# A nanobody at the binding site of a cupin domain

The target, a cupin type-2 domain-containing protein: MEIRRLDRANLTPAYGILGERLQPWDALNAPFEGAWCVISGGGESTPHSHHEYEIFIAMAGRSTLVVDGTSHEFIAGDIVQLPPGCTHKVVNDHQEDFEYYGIWWDSDMSDAFLARHHKEKA

The starting nanobody: QVQLQESGGGLVQAGGSLRLSCAASGNIDSNIAMGWYRQAPGKEREFVAGIDDKLTKSADSVKGRFTISRDNAKNTVYLQMNSLKPEDTAVYYCAAQRHPPGPDYWGQGTQVTVSS

In silico complex, binder last:
């Protein structure tokens, strides 16, 4: 059992998000990737789309999630399912930071995980 | 599917300047987030500077001395390094990311050596 804690000093910028990737983490051995994500007060992420399946888990604060042009309230405690290929962004019009966790995966990650399982069973 | 090619490294005297370039090619969007990392001998790879269409950030150790910039038409980022110190000696790696945040792709690296 291992614990990782968010250290804001490790956050790096991409697409209007300050974040830290879940991987690498050998003990986790997961068929998915993830990141701790922070949208600073008054900030927003760049609109983005990708082929991966994704969920967002809101951890602190409040924001607006825009998906394919439609706005949704996105606040701590929410879990959002994002369809592959949707265009989405997170908007933080509040003074406090908004924090969420993204988890995403695709068929290549799933196939690699299944291939390891099949080798072990053989 | 993304290739990154660094250039501009070399040997320079302390107090001098270098400009690194990184060209991205392959299956990428024109606004791909890019950045620079470095690794000195015997040390962990560390973040230097990053840029996307919303934010720039530099590590505290290079703040005020290094400036990151981008030419979107060329999918190229630049790292202007001024007031170089021997402590800046490292292999500098370009990184790019398709899925925010954090790097998905790495270049081969370019050596920067700062002599006293």
């Amino acid at each position: 059992m291992e614990i990782r804690r968010l250290d804001r000093a490790n956050l790096t910028p991409a697409y209007g998000i300050l974040g830290e990737r879940l991987q690498p983490w050998d003990a986790l051995n997961a068929p998915f990737e993830g990141a701790w994500c922070v949208i600073s007060g008054g900030g927003e992420s760049t609109p983005h789309s990708h082929h991966e399946y994704e969920i967002f888990i809101a951890m602190a604060g409040r924001s607006t999630l825009v998906v394919d042009g439609t706005s949704h309230e996105f606040i701590a405690g929410d879990i959002v399912q994002l369809p592959p290929g949707c265009t989405h962004k997170v908007v933080n019009d509040h003074q406090e930071d908004f924090e969420y966790y993204g988890i995403w995966w695709d068929s290549d990650m799933s196939d690699a995980f299944l291939a390891r399982h099949h080798k072990e069973k053989a | 599917q993304v290739q990154l090619q660094e250039s501009g490294g070399g040997l320079v005297q302390a107090g001098g300047s270098l400009r690194l370039s990184c060209a991205a090619s392959g299956n990428i969007d024109s606004n791909i987030a890019m950045g620079w990392y470095r690794q000195a001998p015997g040390k962990e790879r560390e973040f230097v500077a990053g840029i996307d269409d919303k934010l720039t950030k530099s590590a505290d150790s290079v703040k005020g001395r290094f400036t990151i910039s981008r030419d979107n038409a060329k999918n190229t980022v630049y790292l202007q390094m001024n007031s170089l110190k021997p402590e800046d000696t490292a292999v500098y790696y370009c990184a790019a990311q398709r899925h925010p945040p954090g790097p998905d792709y790495w270049g081969q690296g370019t050596q920067v050596t700062v002599s006293s």

The site comprised the target's strand and loop residues from L11 to R21, the E44–E52 loop, and strand residues A35, C37 and W104. Numbering runs sequentially along each chain, without an antibody scheme. All structures and outcomes here were computed, and none was tested at the bench. Each trial edited the incumbent, the best nanobody so far, and was compared with it.

## The CDR loops around target R21 and Y15

Trial 1 made D104M in CDR3, where the aspartate formed a salt bridge with target R21. Predicted affinity increased greatly, and the variant became the incumbent. Methionine packed against R21, which also gained a hydrogen bond from binder Q97. Arginine's long aliphatic stem may have suited a nonpolar neighbor.

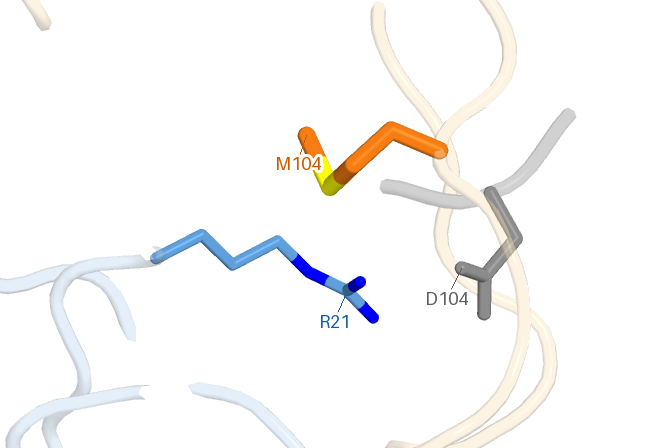
D104M beside target R21, with the old side chain gray, the new one orange and target residues blue. Only one of the repeated predictions is pictured each time, with dashes for its possible hydrogen bonds; some don't hold up in repeat predictions, and the text doesn't count them.

Trial 2 paired K54R with R98K. K54 lay against target G16 and T46, while R98 only grazed Y15. Predicted affinity was essentially unchanged, so the incumbent stayed. R54 paired with target E44 and hydrogen-bonded to T46, and K98 remained peripheral. Both swaps preserved charge, perhaps explaining the tie.

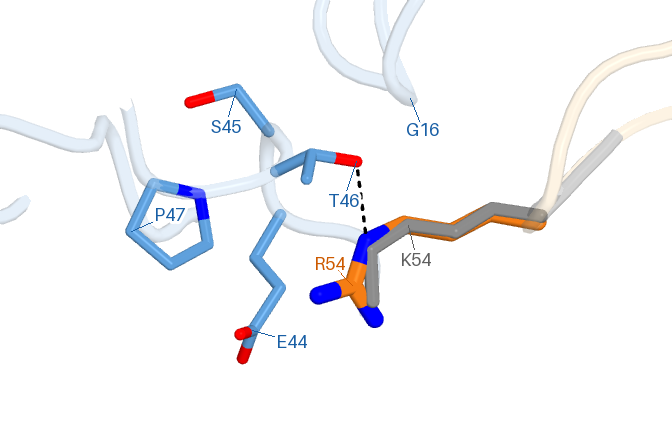
K54R with target G16, E44 and T46.

Trial 3 combined Q97N and H99F. Q97 touched target A14 and hydrogen-bonded to R21, and H99 lay against Y15. The pair was predicted to boost binding and was carried forward. N97 kept the R21 bond, while F99 settled among target A14, G19, R21, A35, C37 and W104. Filling this largely nonpolar pocket plausibly helped, though neither edit was tested alone.

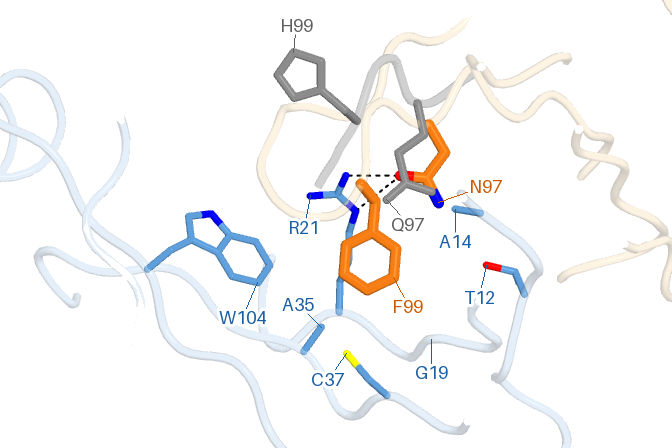
H99F and Q97N with target A14, R21, A35, C37 and W104.

Trial 4 introduced D29Y and N31Y in CDR1, where D29 brushed target Y15 and N31 packed against it. Predicted affinity decreased. Y31 reached target Y15 and T46, but Y29 found no stable partner, and binder F99 and P100 lost contact with target W104 and I17, respectively. The CDR1 gains may have cost CDR3 its fit.

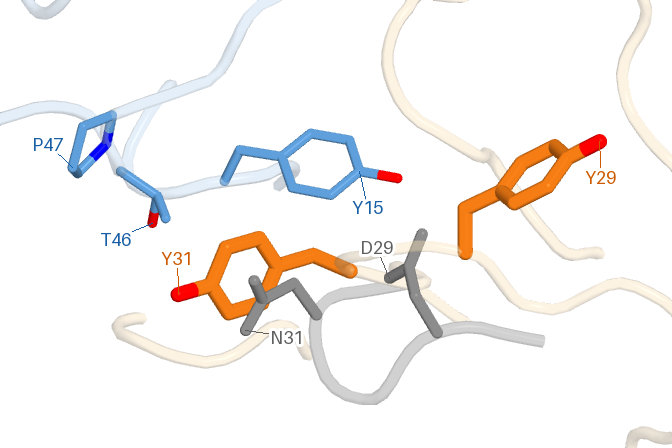
N31Y and D29Y near target Y15 and T46.

## CDR2 and the pocket around target W104

Trial 5 made G50Q and D52R. G50 scarcely reached target P13, whereas D52 packed against P13 and A14 and hydrogen-bonded to the backbone of A14, Y15 and G16. Predicted affinity decreased sharply, and no reliable binding mode emerged. Arginine could not have replaced a carboxylate as an acceptor for backbone amides, and glutamine may have added crowding.

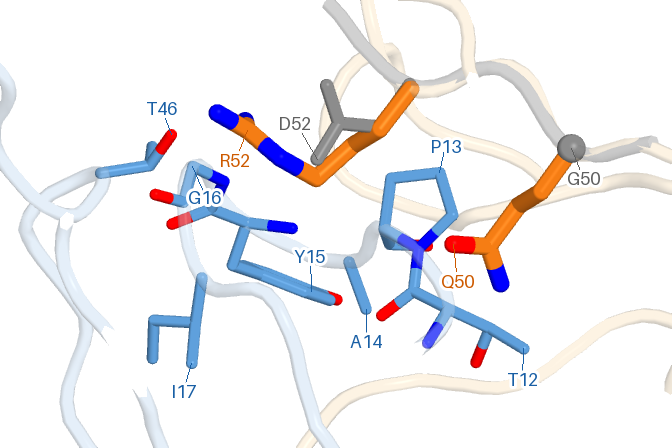
D52R and G50Q, laid onto the earlier design's pose, with target P13 through G16.

In trial 6, G50Y accompanied P101L. G50 sat at the edge of target P13, and P101 rested on target H50, E52 and W104. The edits were predicted to diminish binding severely. The nanobody shifted, Y50 made little contact, and L101 moved onto target A14, G19, R21 and A35. Added bulk or the loss of proline's rigidity could have displaced it.

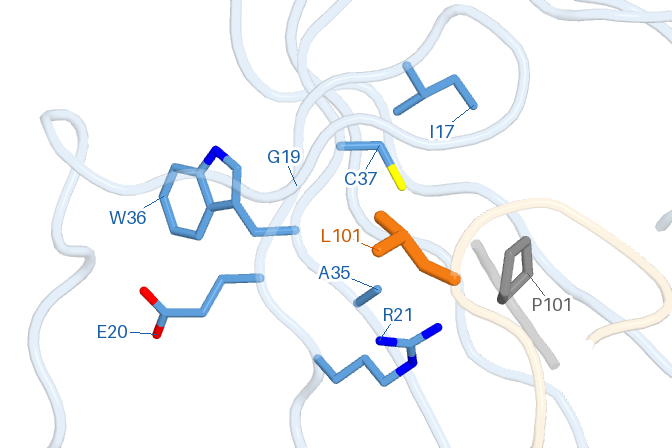
P101L with target G19, R21 and A35, the old binder laid onto the new pose.

Trial 7 tested R98W, replacing an arginine in only glancing contact with target Y15 and R21. Predicted affinity decreased. W98 made a backbone hydrogen bond to R21, but binder F99 left target A14 and G19 for Y15 and H48. The bulky indole apparently disturbed its neighbor's seating.

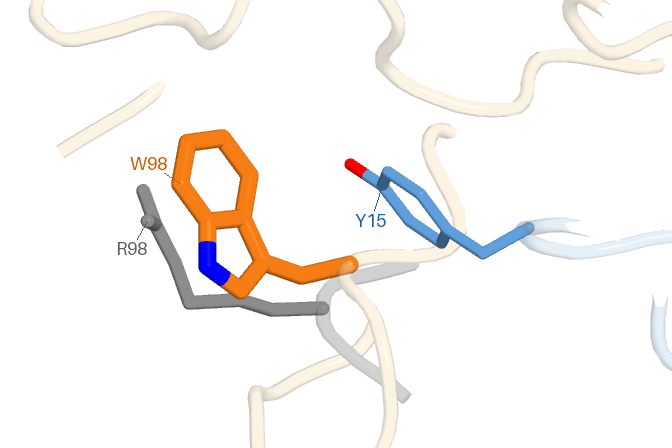
R98W beside target Y15.

Trial 8 made F99R, at the ring lodged among target A14, G19, R21, A35, C37 and W104. This was predicted to diminish binding. Arginine merely skimmed Y15 and R21, and binder P100 lost its hold on target I17 and H48. A positive charge probably suited neither the nonpolar pocket nor nearby R21.

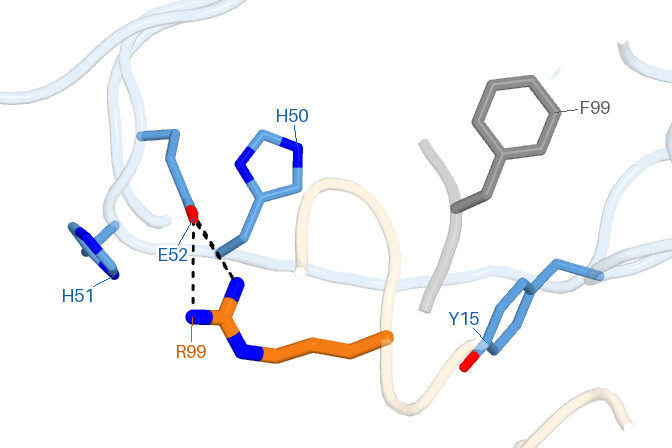
F99R with target Y15, H50 and E52, the old binder laid onto the new pose.

Trial 9 joined N97D to P100M. N97 hydrogen-bonded to target R21, while P100 packed against I17 and W104 and bonded to H48 through its backbone. Predicted affinity held about level, and the incumbent remained. D97 formed a salt bridge with R21, and M100 reached target C37, F56 and W104, but binder F99 lost W104. Gains and losses may have cancelled.

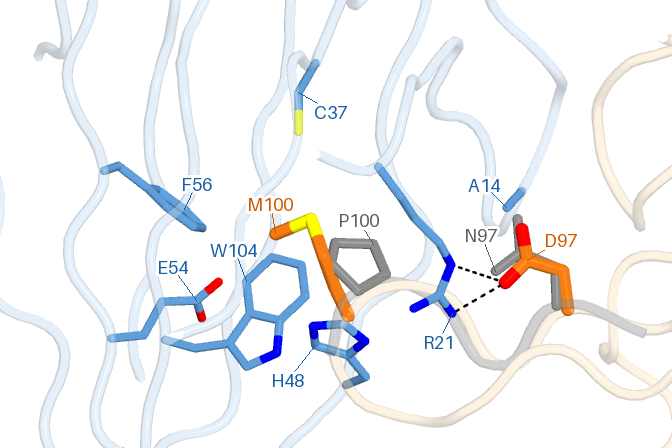
P100M and N97D with target R21, C37, F56 and W104.

Trial 10 tried K54Y, where lysine touched target G16 and T46 and formed a salt bridge with E44. Predicted affinity decreased. Tyrosine packed against Y15, G16 and T46, but the salt bridge disappeared, as did binder D53's hydrogen bond to T46. The extra packing seemingly could not repay those polar losses.

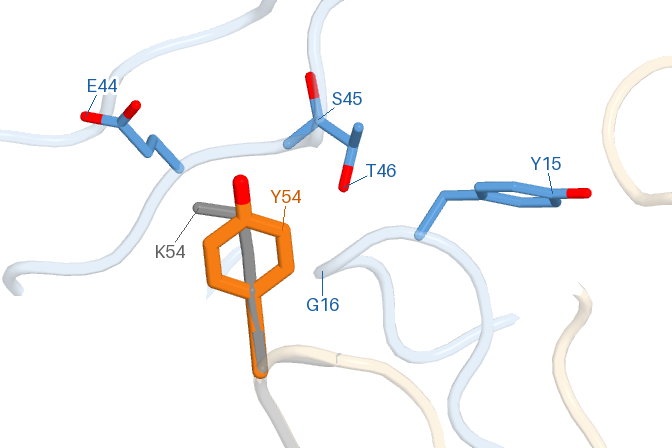
K54Y with target Y15, G16, E44 and T46.

Trial 11 combined P101L and G102P. P101 contacted target H50, E52 and W104, and the G102 backbone hydrogen-bonded to R21. Together they were predicted to diminish binding. L101 took over the R21 bond, P102 met target E33, and binder F99 slipped off G19 and R21. Moving the proline probably reshaped the loop.

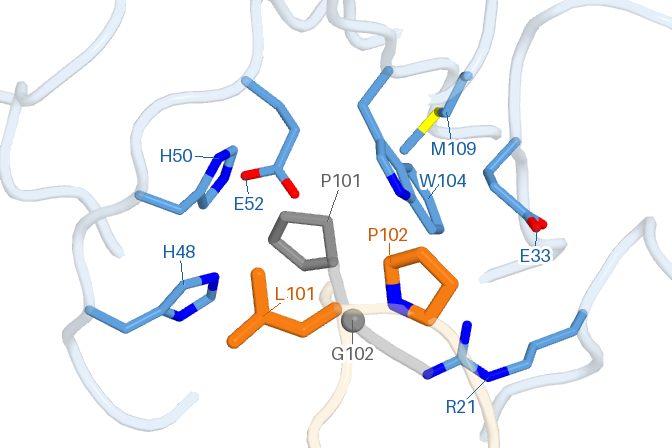
P101L and G102P with target R21, E33, H50 and W104.

Trial 12 made G102L alone, at the same backbone contact with target R21. Predicted affinity decreased. The bond survived, but leucine added no packing, binder F99 lost target G19, and P100 lost I17 and H48. Glycine may have allowed a turn that other residues adopt less easily.

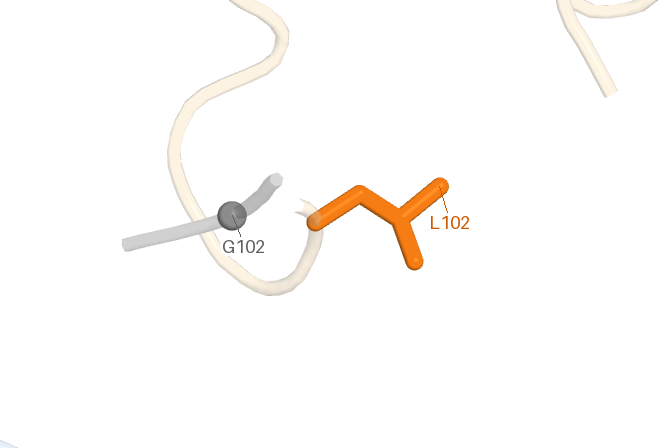
G102L, with no target residue close enough to be drawn.

## The target's P13–G16 stretch and E44 loop

Trial 13 introduced A33I, where alanine packed against target A14. The edit was predicted to diminish binding drastically, and the complex could not be modelled with confidence. A branched side chain probably had no room so close to the target strand.

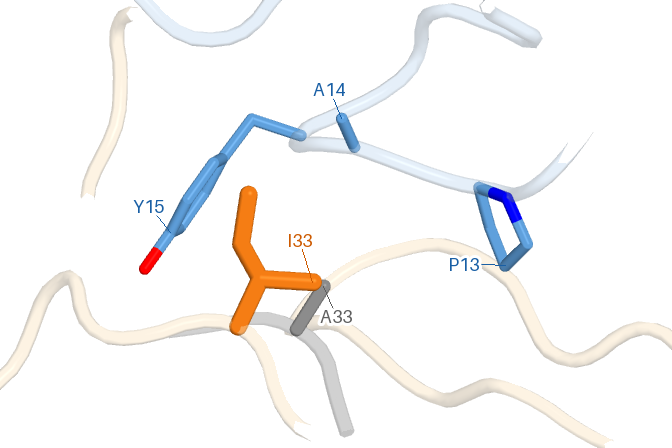
A33I with target P13, A14 and Y15.

Trial 14 paired K54T with P100T. K54 engaged target G16, E44 and T46, and P100 engaged I17, H48 and W104. Predicted affinity decreased steeply. T54 hardly reached G16, T100 kept H48 and W104 but lost I17, and binder F99 lost R21 and W104. Weakening two separate parts of the interface likely compounded the cost.

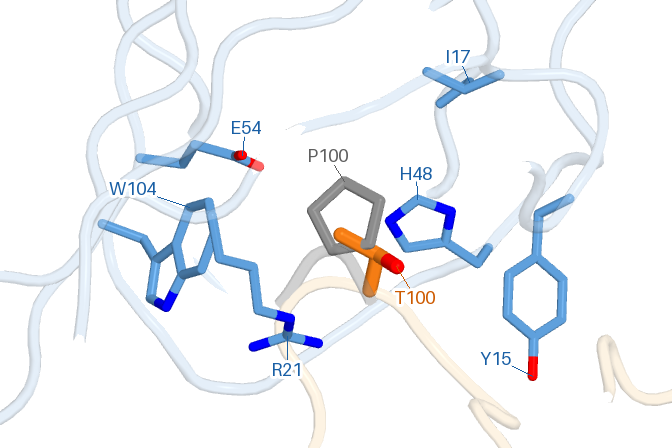
P100T with target I17, H48 and W104.

Trial 15 made D52T and D53V. D52 bonded to the target backbone from A14 to G16, and D53 to T46. A large decrease in predicted affinity followed. T52 still packed against P13 and A14 but made none of those hydrogen bonds, and V53 had no lasting contact. Packing alone apparently could not replace this polar network.

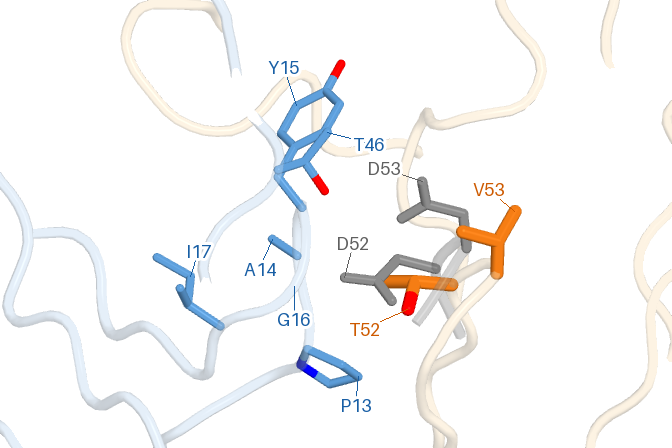
D52T and D53V with target A14, Y15, G16 and T46.

Trial 16 combined N31F and A33G, whose original residues touched target Y15 and A14, respectively. Predicted affinity increased, giving a new incumbent. F31 packed against Y15 and T46 and formed a main-chain hydrogen bond with Y15, which binder D29 and I32 now also contacted. G33 made only light contact and may have let CDR1 approach more closely. Since Y31 had made similar contacts in trial 4, the ring alone could not be credited.

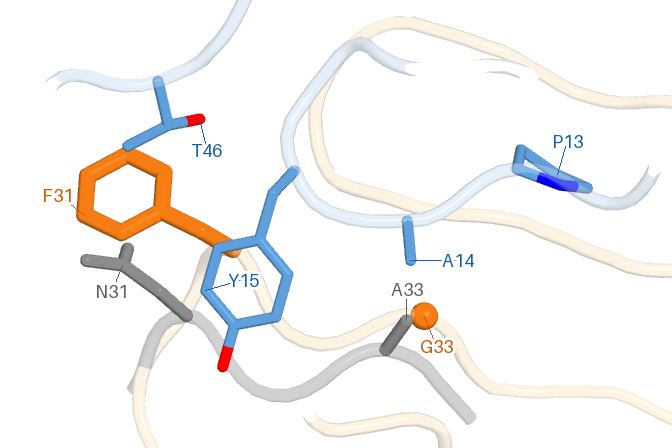
N31F and A33G with target A14, Y15 and T46.

Trial 17 tested D52N with L55F. D52 still held the target's A14–G16 backbone, and L55 lay against P13, G16 and L18. The pair was predicted to diminish binding strongly. N52 bonded to the I17 backbone instead, F55 added I17 to its packing, and binder D29 and I32 lost Y15. Losing the carboxylate was a plausible cause, though the larger ring may have contributed.

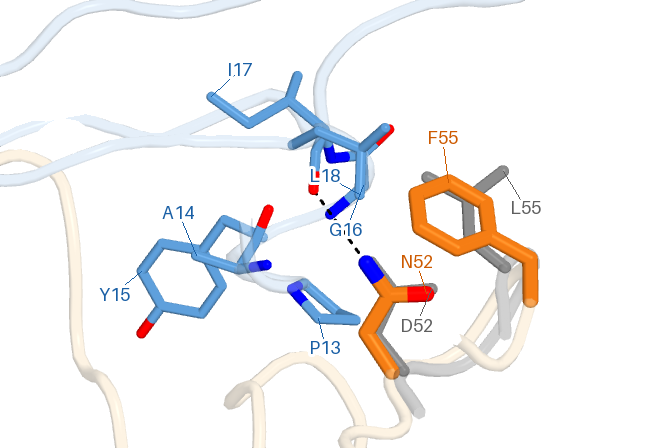
D52N and L55F with target P13 through L18.

Trial 18 made G50V and P103I, at residues that only grazed target P13 and R21, respectively. Predicted affinity decreased markedly, leaving no trustworthy model of the complex. Every replacement of G50 had fared badly, suggesting limited space, although each came with a second edit.

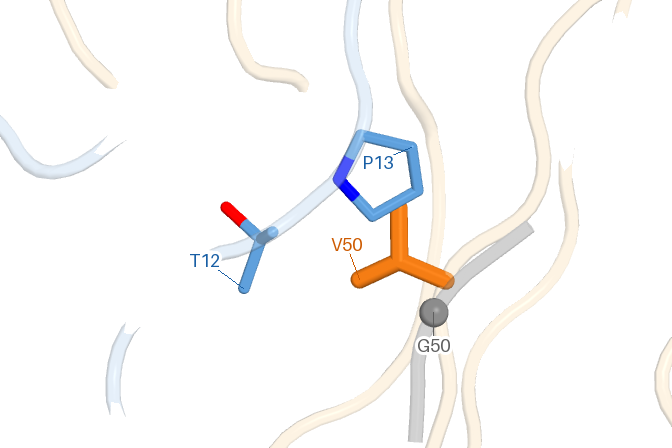
G50V near target T12 and P13.

Trial 19 paired I51L with K54R. I51 was marginal to target P13, and K54 by then scarcely touched E44. The edits were predicted to boost binding and were kept. L51 stayed marginal, while R54 hydrogen-bonded to T46 and the E44 backbone. Arginine may have restored a loosened link to this loop, which would fit the tie in trial 2, when lysine still touched T46. A contribution from L51 could not be excluded.

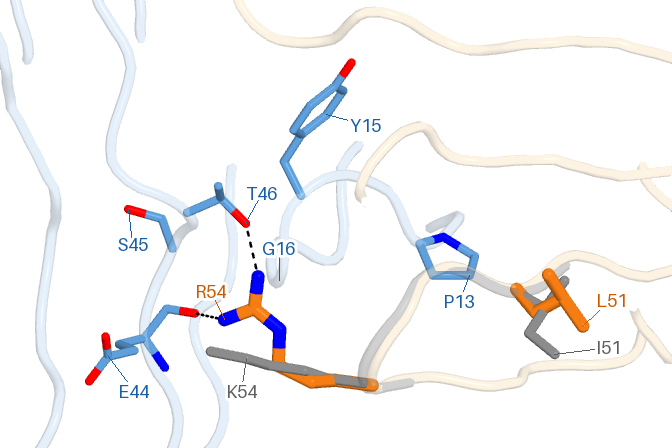
K54R and I51L with target P13, E44 and T46.

## The complex and the target's preferences

The best design overall came from trial 19 and carried N31F, A33G, I51L, K54R, Q97N, H99F and D104M. Its interface was modelled confidently, and its predicted affinity had increased greatly from the start.

Its sequence: QVQLQESGGGLVQAGGSLRLSCAASGNIDSFIGMGWYRQAPGKEREFVAGLDDRLTKSADSVKGRFTISRDNAKNTVYLQMNSLKPEDTAVYYCAANRFPPGPMYWGQGTQVTVSS

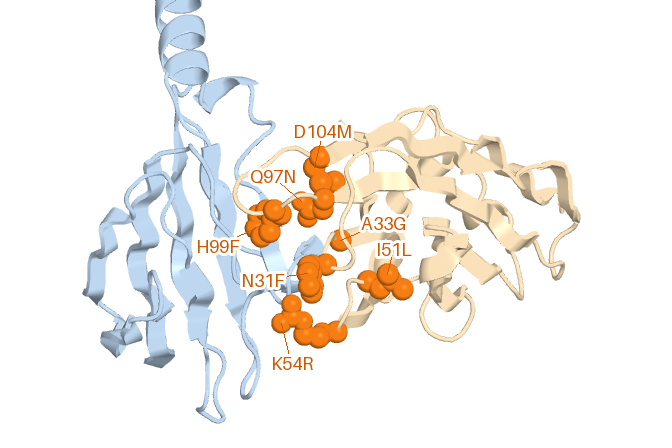
The whole final complex, with the target pale blue, the binder pale orange and side chains that differ from the start as orange spheres.

The predictions favored a nonpolar ring at binder position 99, in the pocket lined by target A14, A35 and C37, followed by the original P100, P101 and G102. Around target R21, they preferred methionine to aspartate at binder position 104, with a hydrogen-bond acceptor at 97. Along the target's P13–G16 stretch, they favored D52 to accept backbone hydrogen bonds, and F31 on Y15 in combination with G33. Binder position 54 did best with a long, basic side chain reaching target E44 and T46.

The changes to avoid, by these predictions, were added bulk at binder positions 33, 98 and 102, and probably 50, along with arginine at 99 and loss of the carboxylate at 52. New contacts were generally a poor trade when they unseated F99 or broke the CDR2 hydrogen bonds.